# Nanobody design against T-cadherin

Target, T-cadherin: SILATPILIPENQRPPFPRSVGKVIRSEGTEGAKFRLSGKGVDQDPKGIFRINEISGDVSVTRPLDREAIANYELEVEVTDLSGKIIDGPVRLDISVID

Starting nanobody (numbered sequentially along the chain, as is the target): QVQLVESGGGLVQAGDSLRLSCAASGRPGKYSADGWFRQALGKEREFVAVIFWFIDRAYYTDSVKGRFTISRDNAKNTVYLQMNSLKPEDTAVYYCARIEPGIDVHYLDAEDYDYWGQGTQVTVSS

A model of the two together, with the target as the first chain:
């Protein structure tokens, strides 16, 4: 199963970017499989704010965040096999921007 | 400083239920989380469950999902672990812990928790 606990990110962080902000765990590991992240802030506008390492599950933010603009991101994490078939998830990943 | 005190451990038989309590001397911060870890003889301390102050969610290790429930009573400043359908594999010292918010904290990693109780023994006989 996938365990995606909340991630807290201070607003207006200074470089460097991308910056590791958390990690998603899969109890079975990711041999022959890949993490996939989706939602508003990833593949829906505003795009490209968060990324996940498809092997390690490391989540990174690509730019400073503005809590006044978007205070919470409700993302989804899935695991796919190498052909792209979903084999685990989706599970919610909540990212909260804090003062 | 926050002090955490566990209670409710004991010797029970497989299939029984037990409720652990963790009384805290200080209120959690807005972004704090409270969790339970356990350590069986000869093993490393492992994550069991965590509950968050700022969202209405709890998270569990796979081996306890559906059997254990973490909850809290804010008026009593106490966190609970309801353990149902206990198995001999659940035998361990159970620790409650509190993590204060910070950059790069990992809620499953015992190393990131700031405050720890002294533990309470749970023994499940077959």
């Amino acid at each position: 199963s996938i365990l995606a606990t909340p991630i807290l990110i201070p607003e207006n962080q200074r470089p460097p970017f991308p910056r590791s902000v958390g990690k998603v765990i899969r109890s079975e590991g990711t041999e022959g499989a890949k993490f996939r992240l989706s939602g508003k802030g990833v593949d829906q506008d505003p795009k490209g704010i968060f990324r996940i390492n498809e092997i390690s599950g490391d989540v990174s933010v690509t730019r400073p965040l503005d809590r006044e603009a978007i205070a919470n991101y409700e993302l989804e994490v899935e695991v796919t096999d190498l052909s792209g078939k979903i084999i685990d998830g989706p599970v919610r990943l909540d990212i909260s921007v804090i003062d | 400083q926050v002090q955490l005190v566990e209670s409710g451990g004991g010797l029970v038989q497989a299939g029984d239920s037990l409720r652990l309590s963790c009384a805290a001397s200080g209120r959690p911060g807005k972004y704090s989380a409270d969790g339970w870890f356990r350590q069986a003889l000869g093993k490393e301390r492992e994550f069991v469950a965590v509950i968050f102050w700022f969202i209405d969610r709890a998270y569990y290790t796979d081996s306890v999902k559906g059997r254990f429930t973490i909850s809290r009573d804010n008026a009593k400043n106490t966190v609970y672990l309801q353990m149902n359908s206990l198995k001999p594999e659940d035998t361990a010292v159970y620790y409650c812990a509190r993590i204060e918010p910070g950059i790069d904290v990992h809620y499953l990693d015992a190393e990131d928790y700031d405050y720890w109780g002294q533990g309470t023994q749970v023994t499940v006989s077959s």

All structures and binding effects described here come from computation, and none has been measured.

## CDR3 and the target strand around L8

In trial 1, Y31->D + I103->F is predicted to bind more weakly than the starting design, which remains the baseline. Originally, Y31 in the binder's CDR1 lies against target L8 and I98, and I103 in CDR3 meets target P10. The variant cannot be placed reliably, so its contacts are unknown. An aspartate would plausibly be a poor partner for two greasy side chains, but either substitution could be responsible.

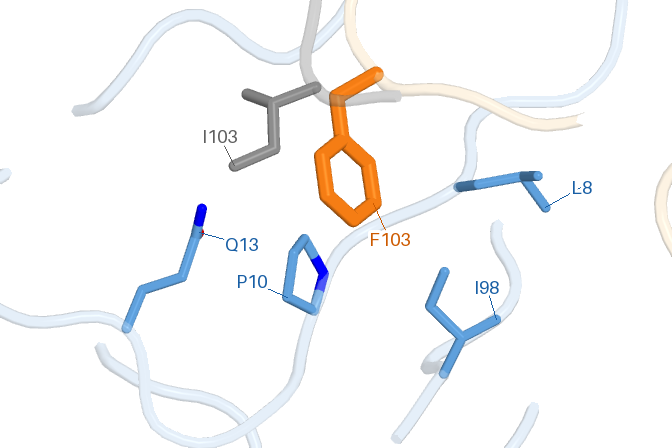
I103->F near target L8, P10, Q13 and I98, with the old side chain gray, the new one orange and target residues blue. Throughout, dashed lines are the polar contacts of just the one model drawn; the text counts only contacts that most of the models share.

Trial 2, E100->D + D104->N, is expected to enhance affinity and becomes the baseline. Both positions are in CDR3: 100 has no lasting target contact in either form, and 104 only grazes target S20 and V21, now also L8. Nearby, binder I103 gains target I98 and binder H106 reaches target K23. Removing a charge beside a partly hydrophobic surface may help, though the direct contacts explain little.

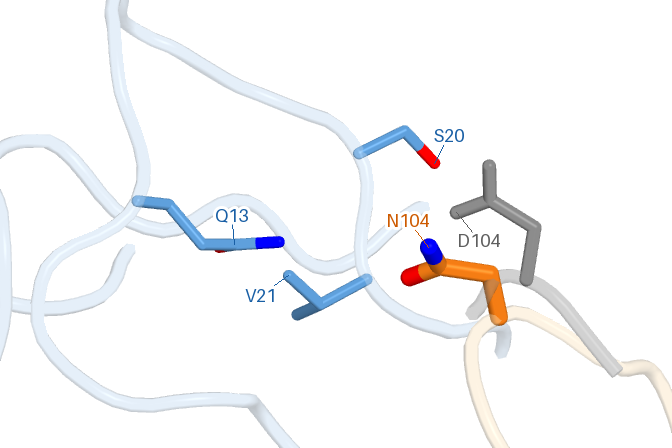
D104->N beside target Q13, S20 and V21.

With G102->R + I103->F in trial 3, predicted affinity is essentially unchanged, and the baseline stands. The arginine skims target L8 just as glycine does. The phenylalanine adds target L8 and I9 to the P10 and I98 contacts of isoleucine, with no net benefit. Since F103 is tolerated here, Y31->D looks the likelier cause of the trial 1 loss.

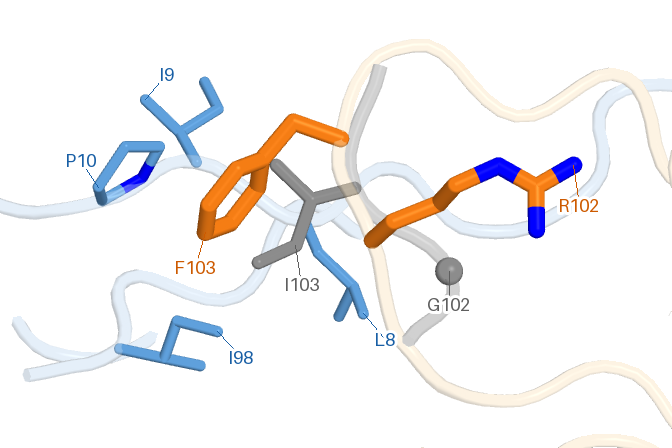
I103->F and G102->R with target L8, I9, P10 and I98.

Trial 4 tests F54->I + N104->D, which is predicted to bind more weakly and is dropped. In the binder's CDR2, F54 covers target P6 and L8, whereas isoleucine holds neither. Position 104 regains its charge and keeps the same faint contacts. Both the missing ring and the restored acid could contribute.

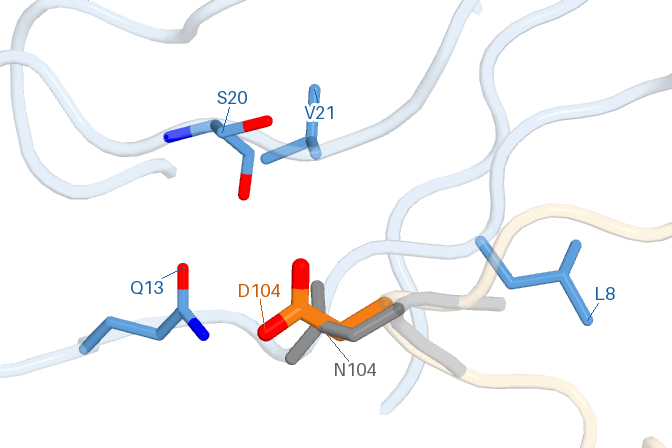
N104->D near target L8, Q13, S20 and V21.

F54->Y + I103->V, in trial 5, leaves expected affinity about where it was and is not adopted. The tyrosine retains target L8 but loses P6, and the shorter valine retains target P10 but loses I98. Conservative substitutions that preserve part of this hydrophobic contact appear tolerable.

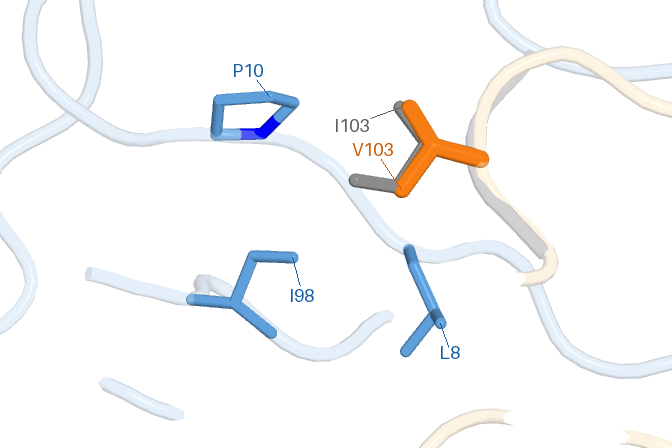
I103->V with target L8, P10 and I98.

## CDR2 and the target's N-terminal segment

Trial 6, F52->T + Y59->F, is predicted to bind about as tightly as the baseline, which stays. Threonine at binder position 52 keeps target P6 but gives up T5. At 59, phenylalanine still rests on target T5 and P6, exchanging A4 for L3, while binder Y107 picks up target P6. The hydroxyl of Y59 therefore seems dispensable.

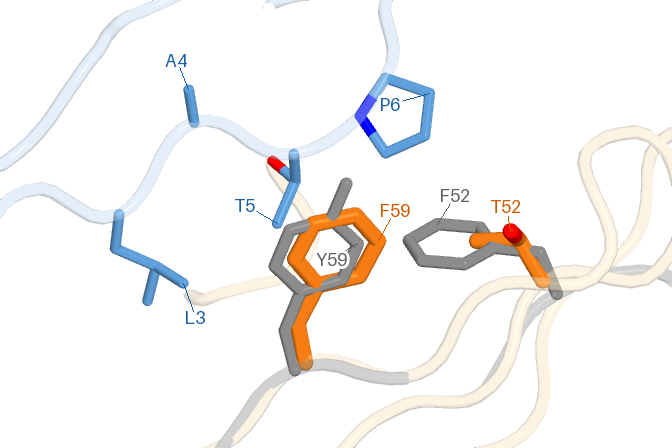
Y59->F and F52->T along target L3, A4, T5 and P6.

For R57->I + Y107->I in trial 7, the prediction is a large loss of affinity, and the pair is discarded. In the baseline, binder R57 forms a salt bridge with target D94, despite lying near the like-charged target R92, and binder Y107 leans on target T5. Isoleucine offers neither a charge nor a ring, but without a dependable modelled complex the cause is uncertain.

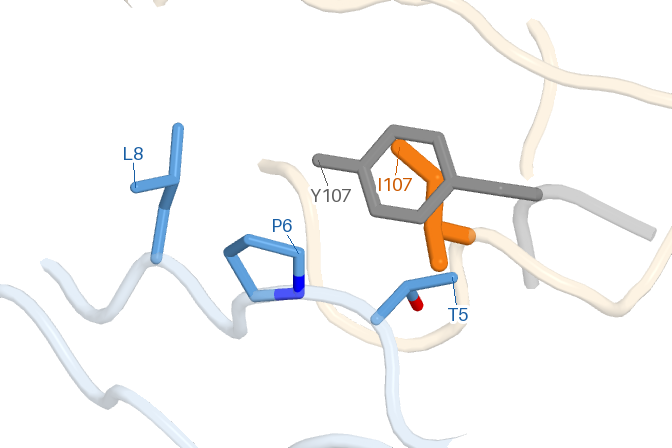
Y107->I near target T5, P6 and L8.

Trial 8, R57->Y + G102->L, is also expected to reduce affinity sharply and is set aside. Again no trustworthy arrangement emerges. Tyrosine cannot form the salt bridge to target D94, and leucine adds bulk where glycine brushes target L8. Because position 102 accepted arginine earlier, losing R57 is the stronger suspect, although it is never changed alone.

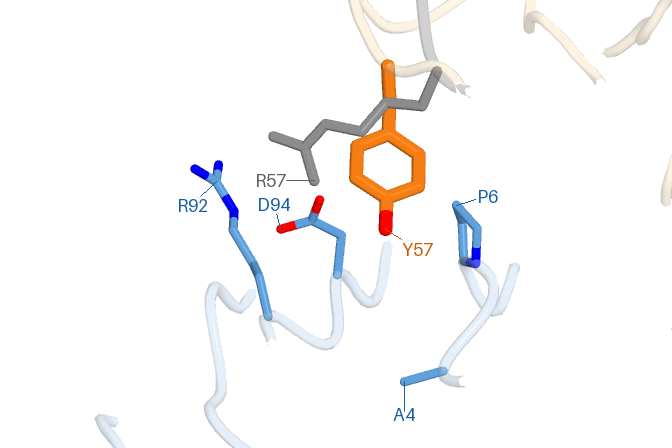
R57->Y near target A4, P6, R92 and D94.

In trial 9, W53->S + Y59->W is predicted to bind more tightly, making it the new baseline. Binder position 53 has no persistent target contact before or after. W59 keeps the tyrosine's contacts with target A4, T5 and P6 and adds a hydrogen bond to the A4 backbone. Binder N104 also forms a backbone-to-backbone hydrogen bond with target L8. These bonds may explain the gain. The R57 salt bridge disappears, so that particular contact is apparently not essential.

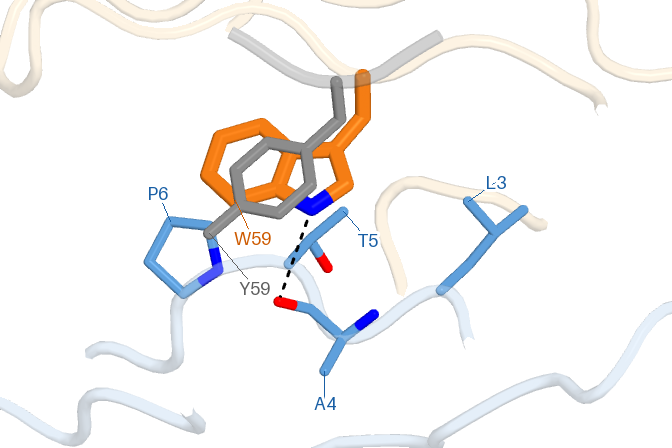
Y59->W against target L3, A4, T5 and P6.

Much weaker binding is predicted for trial 10, W59->L + Y107->L, which is not kept. L59 reaches target L3 and T5 but loses A4, its hydrogen bond and P6. L107 meets target T5, which the tyrosine only skirts in this baseline. Binder R57 recovers its salt bridge without rescuing the design. A flat ring probably covers this extended target segment better than a branched chain does.

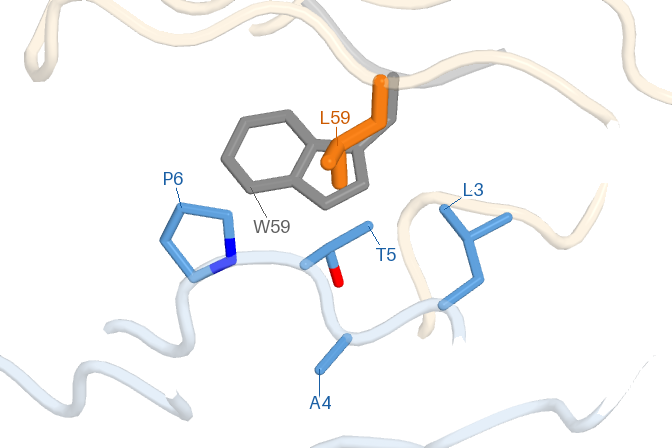
W59->L beside target L3, A4, T5 and P6.

## Hydrophobic contacts from target P6 to P10

Trial 11, I103->V + V105->W, is expected to reduce affinity, so the baseline is retained. Binder I103 spans target L8, P10 and I98, while valine reaches only P10. W105 loses even the light touch that valine has on target V21 and G22, and the backbone bond between binder N104 and target L8 vanishes. V103 was tolerated in trial 5, so the bulky tryptophan may be unsettling CDR3, or this baseline may depend more on I103.

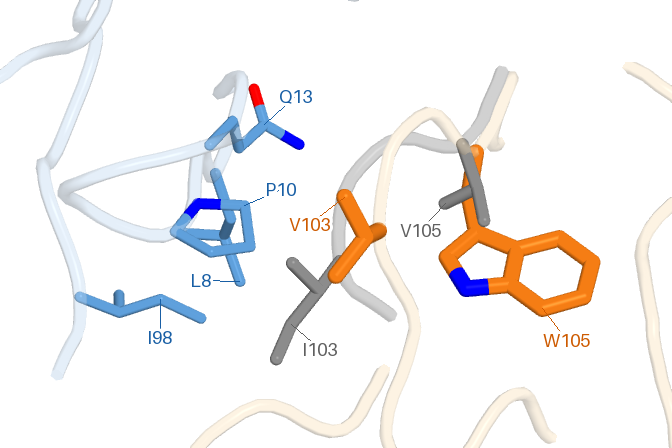
I103->V and V105->W near target L8, P10, Q13 and I98.

F52->G + F54->L, trial 12, is predicted to bind far more weakly and is rejected. Together the two binder phenylalanines cover target T5, P6 and L8, and neither replacement holds any contact. Binder W59 also loses its hold on target A4. Removing both rings likely dismantles the surface that cradles target P6.

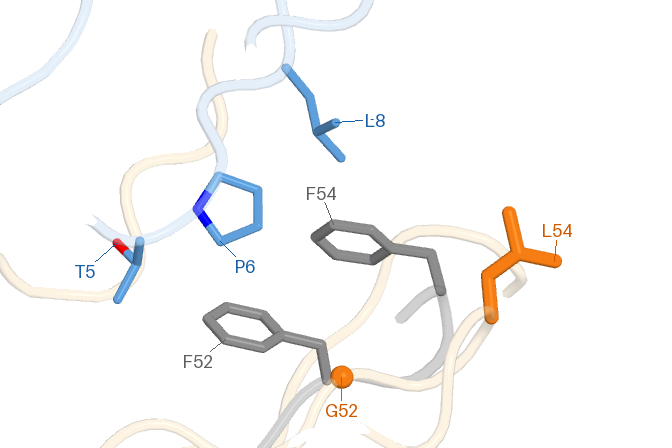
F52->G and F54->L around target T5, P6 and L8.

Trial 13 combines W59->Y + N104->L, is predicted to bind more tightly, and takes over as the baseline. Y59 gives up the hydrogen bond to target A4 but stretches from L3 to P6. L104 preserves the backbone bond with target L8 and adds side-chain contacts with I9, P10 and V21. Binder R57 again pairs with target D94. Leucine suits this nonpolar patch and is a plausible source of the gain, though the substitutions are not separated.

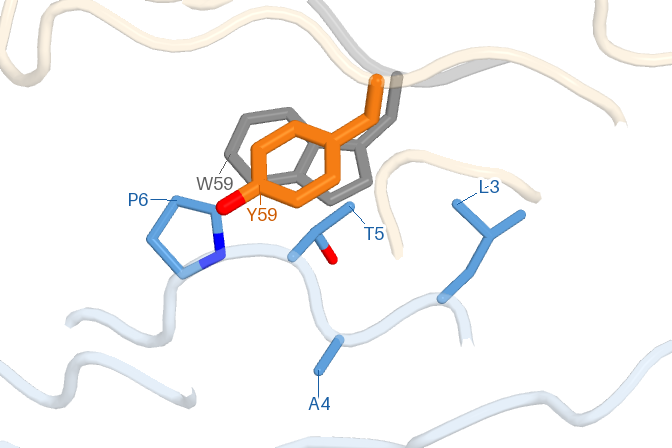
W59->Y along target L3, A4, T5 and P6.

## The CDR loops and the framework contact at target S1

In trial 14, I55->L + G102->P is expected to reduce affinity and is not carried forward. Binder L55 keeps the isoleucine's contact with target D94 and adds P6, and binder P102 sits more firmly on target L8 than glycine does. Farther away, binder F52 loses target T5, and framework residue D62 loses its hydrogen bond to the target S1 backbone. Proline's rigidity may alter how the whole binder sits.

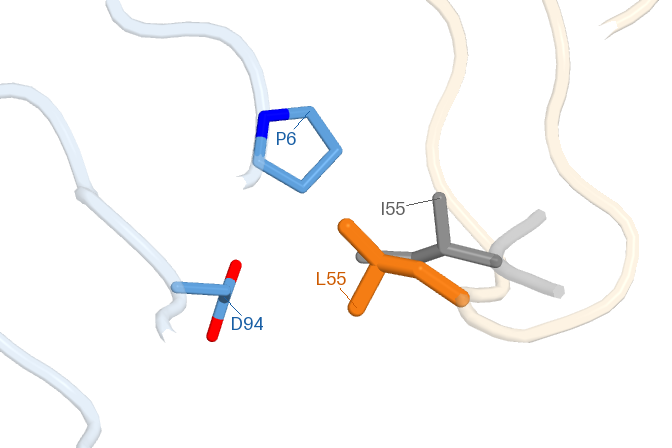
I55->L with target P6 and D94.

Trial 15, D100->E + G102->P, is predicted to bind much more weakly, leaving the baseline in place. Binder position 100 stays clear of the target, and the proline again meets target L8. Binder D62 now loses both its backbone and side-chain hydrogen bonds to target S1. Any effect of the longer glutamate is presumably indirect, through loop shape.

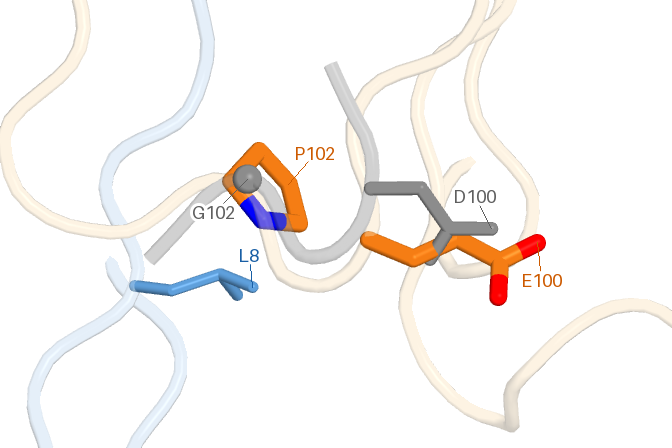
G102->P and D100->E near target L8.

A large drop in affinity is likewise expected from I99->V + G102->P in trial 16, and it is passed over. Neither residue at binder position 99 holds the target. Although P102 contacts target L8, binder L104 loses its backbone bond to that residue, and binder D62 again releases the target S1 backbone. A distorted CDR3 would fit this pattern.

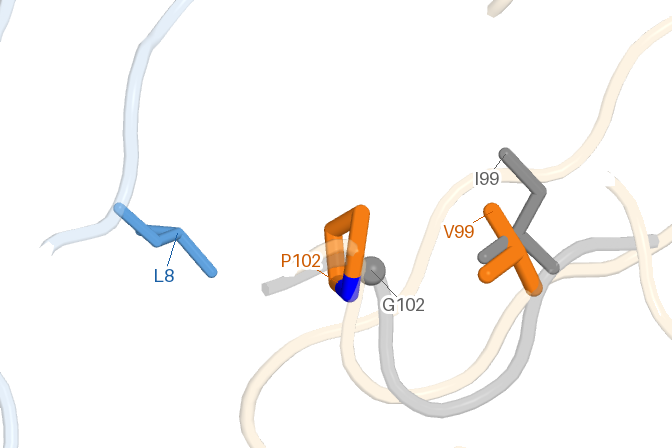
G102->P and I99->V near target L8.

G102->P + H106->D, in trial 17, is predicted to bind more weakly and does not replace the baseline. Binder H106 rests against target G22, whereas aspartate makes no stable contact, even with the positive target K23 nearby. The proline's contact with target L8 once more comes with losses at target T5 and S1.

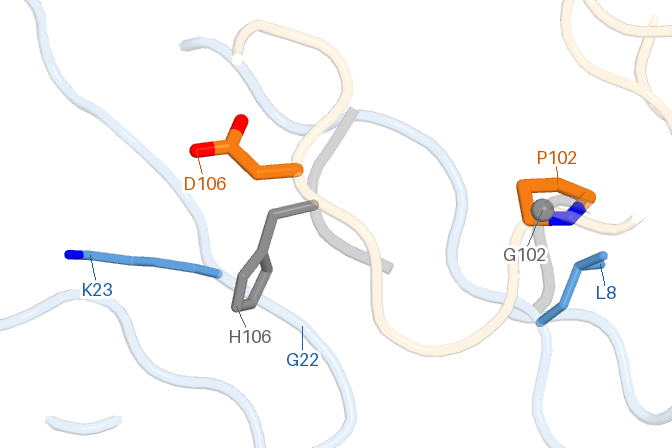
G102->P and H106->D with target L8, G22 and K23.

Trial 18, Y59->R + L104->I, is expected to reduce affinity greatly and is discarded. The binder shifts on the target. R59 abandons target L3 through P6 for a salt bridge with D94. I104 moves to target T5, losing I9, P10, V21 and the backbone bond to L8. The new charge pair seems a poor exchange for two broad contacts, though either substitution could drive the shift.

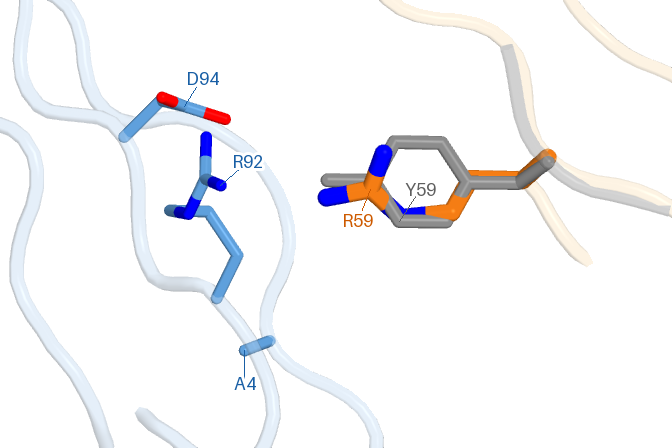
Y59->R near target A4, R92 and D94, with the old binder laid onto the new pose.

With S53->W + G102->P, trial 19 is predicted to bind far more weakly, and the baseline holds. The restored tryptophan makes no sustained target contact. P102 touches target L8, but the bonds from binder L104 and D62 to the target backbone are both lost. Every variant carrying P102 fares worse, which implicates the proline even though it always has a partner substitution.

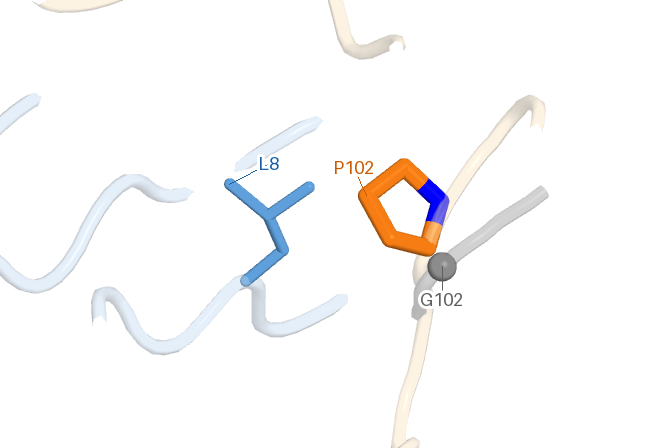
G102->P beside target L8.

## What the target wants from a binder

The best design is that of trial 13, carrying W53->S + E100->D + D104->L relative to the start. It is predicted to bind far more tightly than the starting nanobody, with a confidently modelled interface.

Final sequence: QVQLVESGGGLVQAGDSLRLSCAASGRPGKYSADGWFRQALGKEREFVAVIFSFIDRAYYTDSVKGRFTISRDNAKNTVYLQMNSLKPEDTAVYYCARIDPGILVHYLDAEDYDYWGQGTQVTVSS

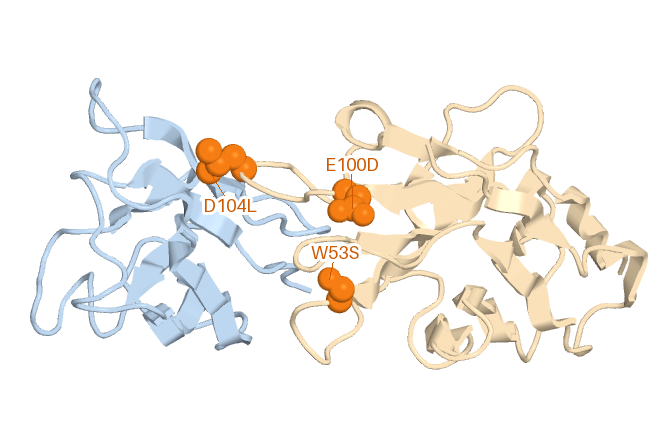
The whole final complex, with the target pale blue, the binder pale orange and side chains that differ from the start as orange spheres.

The predictions favor aromatic cover over the target's L3 to L8 segment. Binder position 59 accepts tyrosine, phenylalanine or tryptophan, and 54 accepts phenylalanine or tyrosine. Position 52 can shrink to threonine while F54 remains. Y31, against target L8 and I98, and Y107, against target P6, are best left in place.

In CDR3, they favor a hydrophobic residue at 103 for target P10 and its neighbors, and leucine at 104 to cover target I9, P10 and V21 while bonding to the L8 backbone. At the polar edges, the favored design keeps binder R57 near target D94, and framework D62 and K65 at target S1. Binder S53 and D100 accompany gains that direct contacts do not explain.

The predictions argue against proline at 102, acids at 31, 104 or 106, tryptophan at 105, replacing R57, and stripping the rings from 54 or 59. Each of these lessons rests on paired substitutions, so it is an inference about the individual position.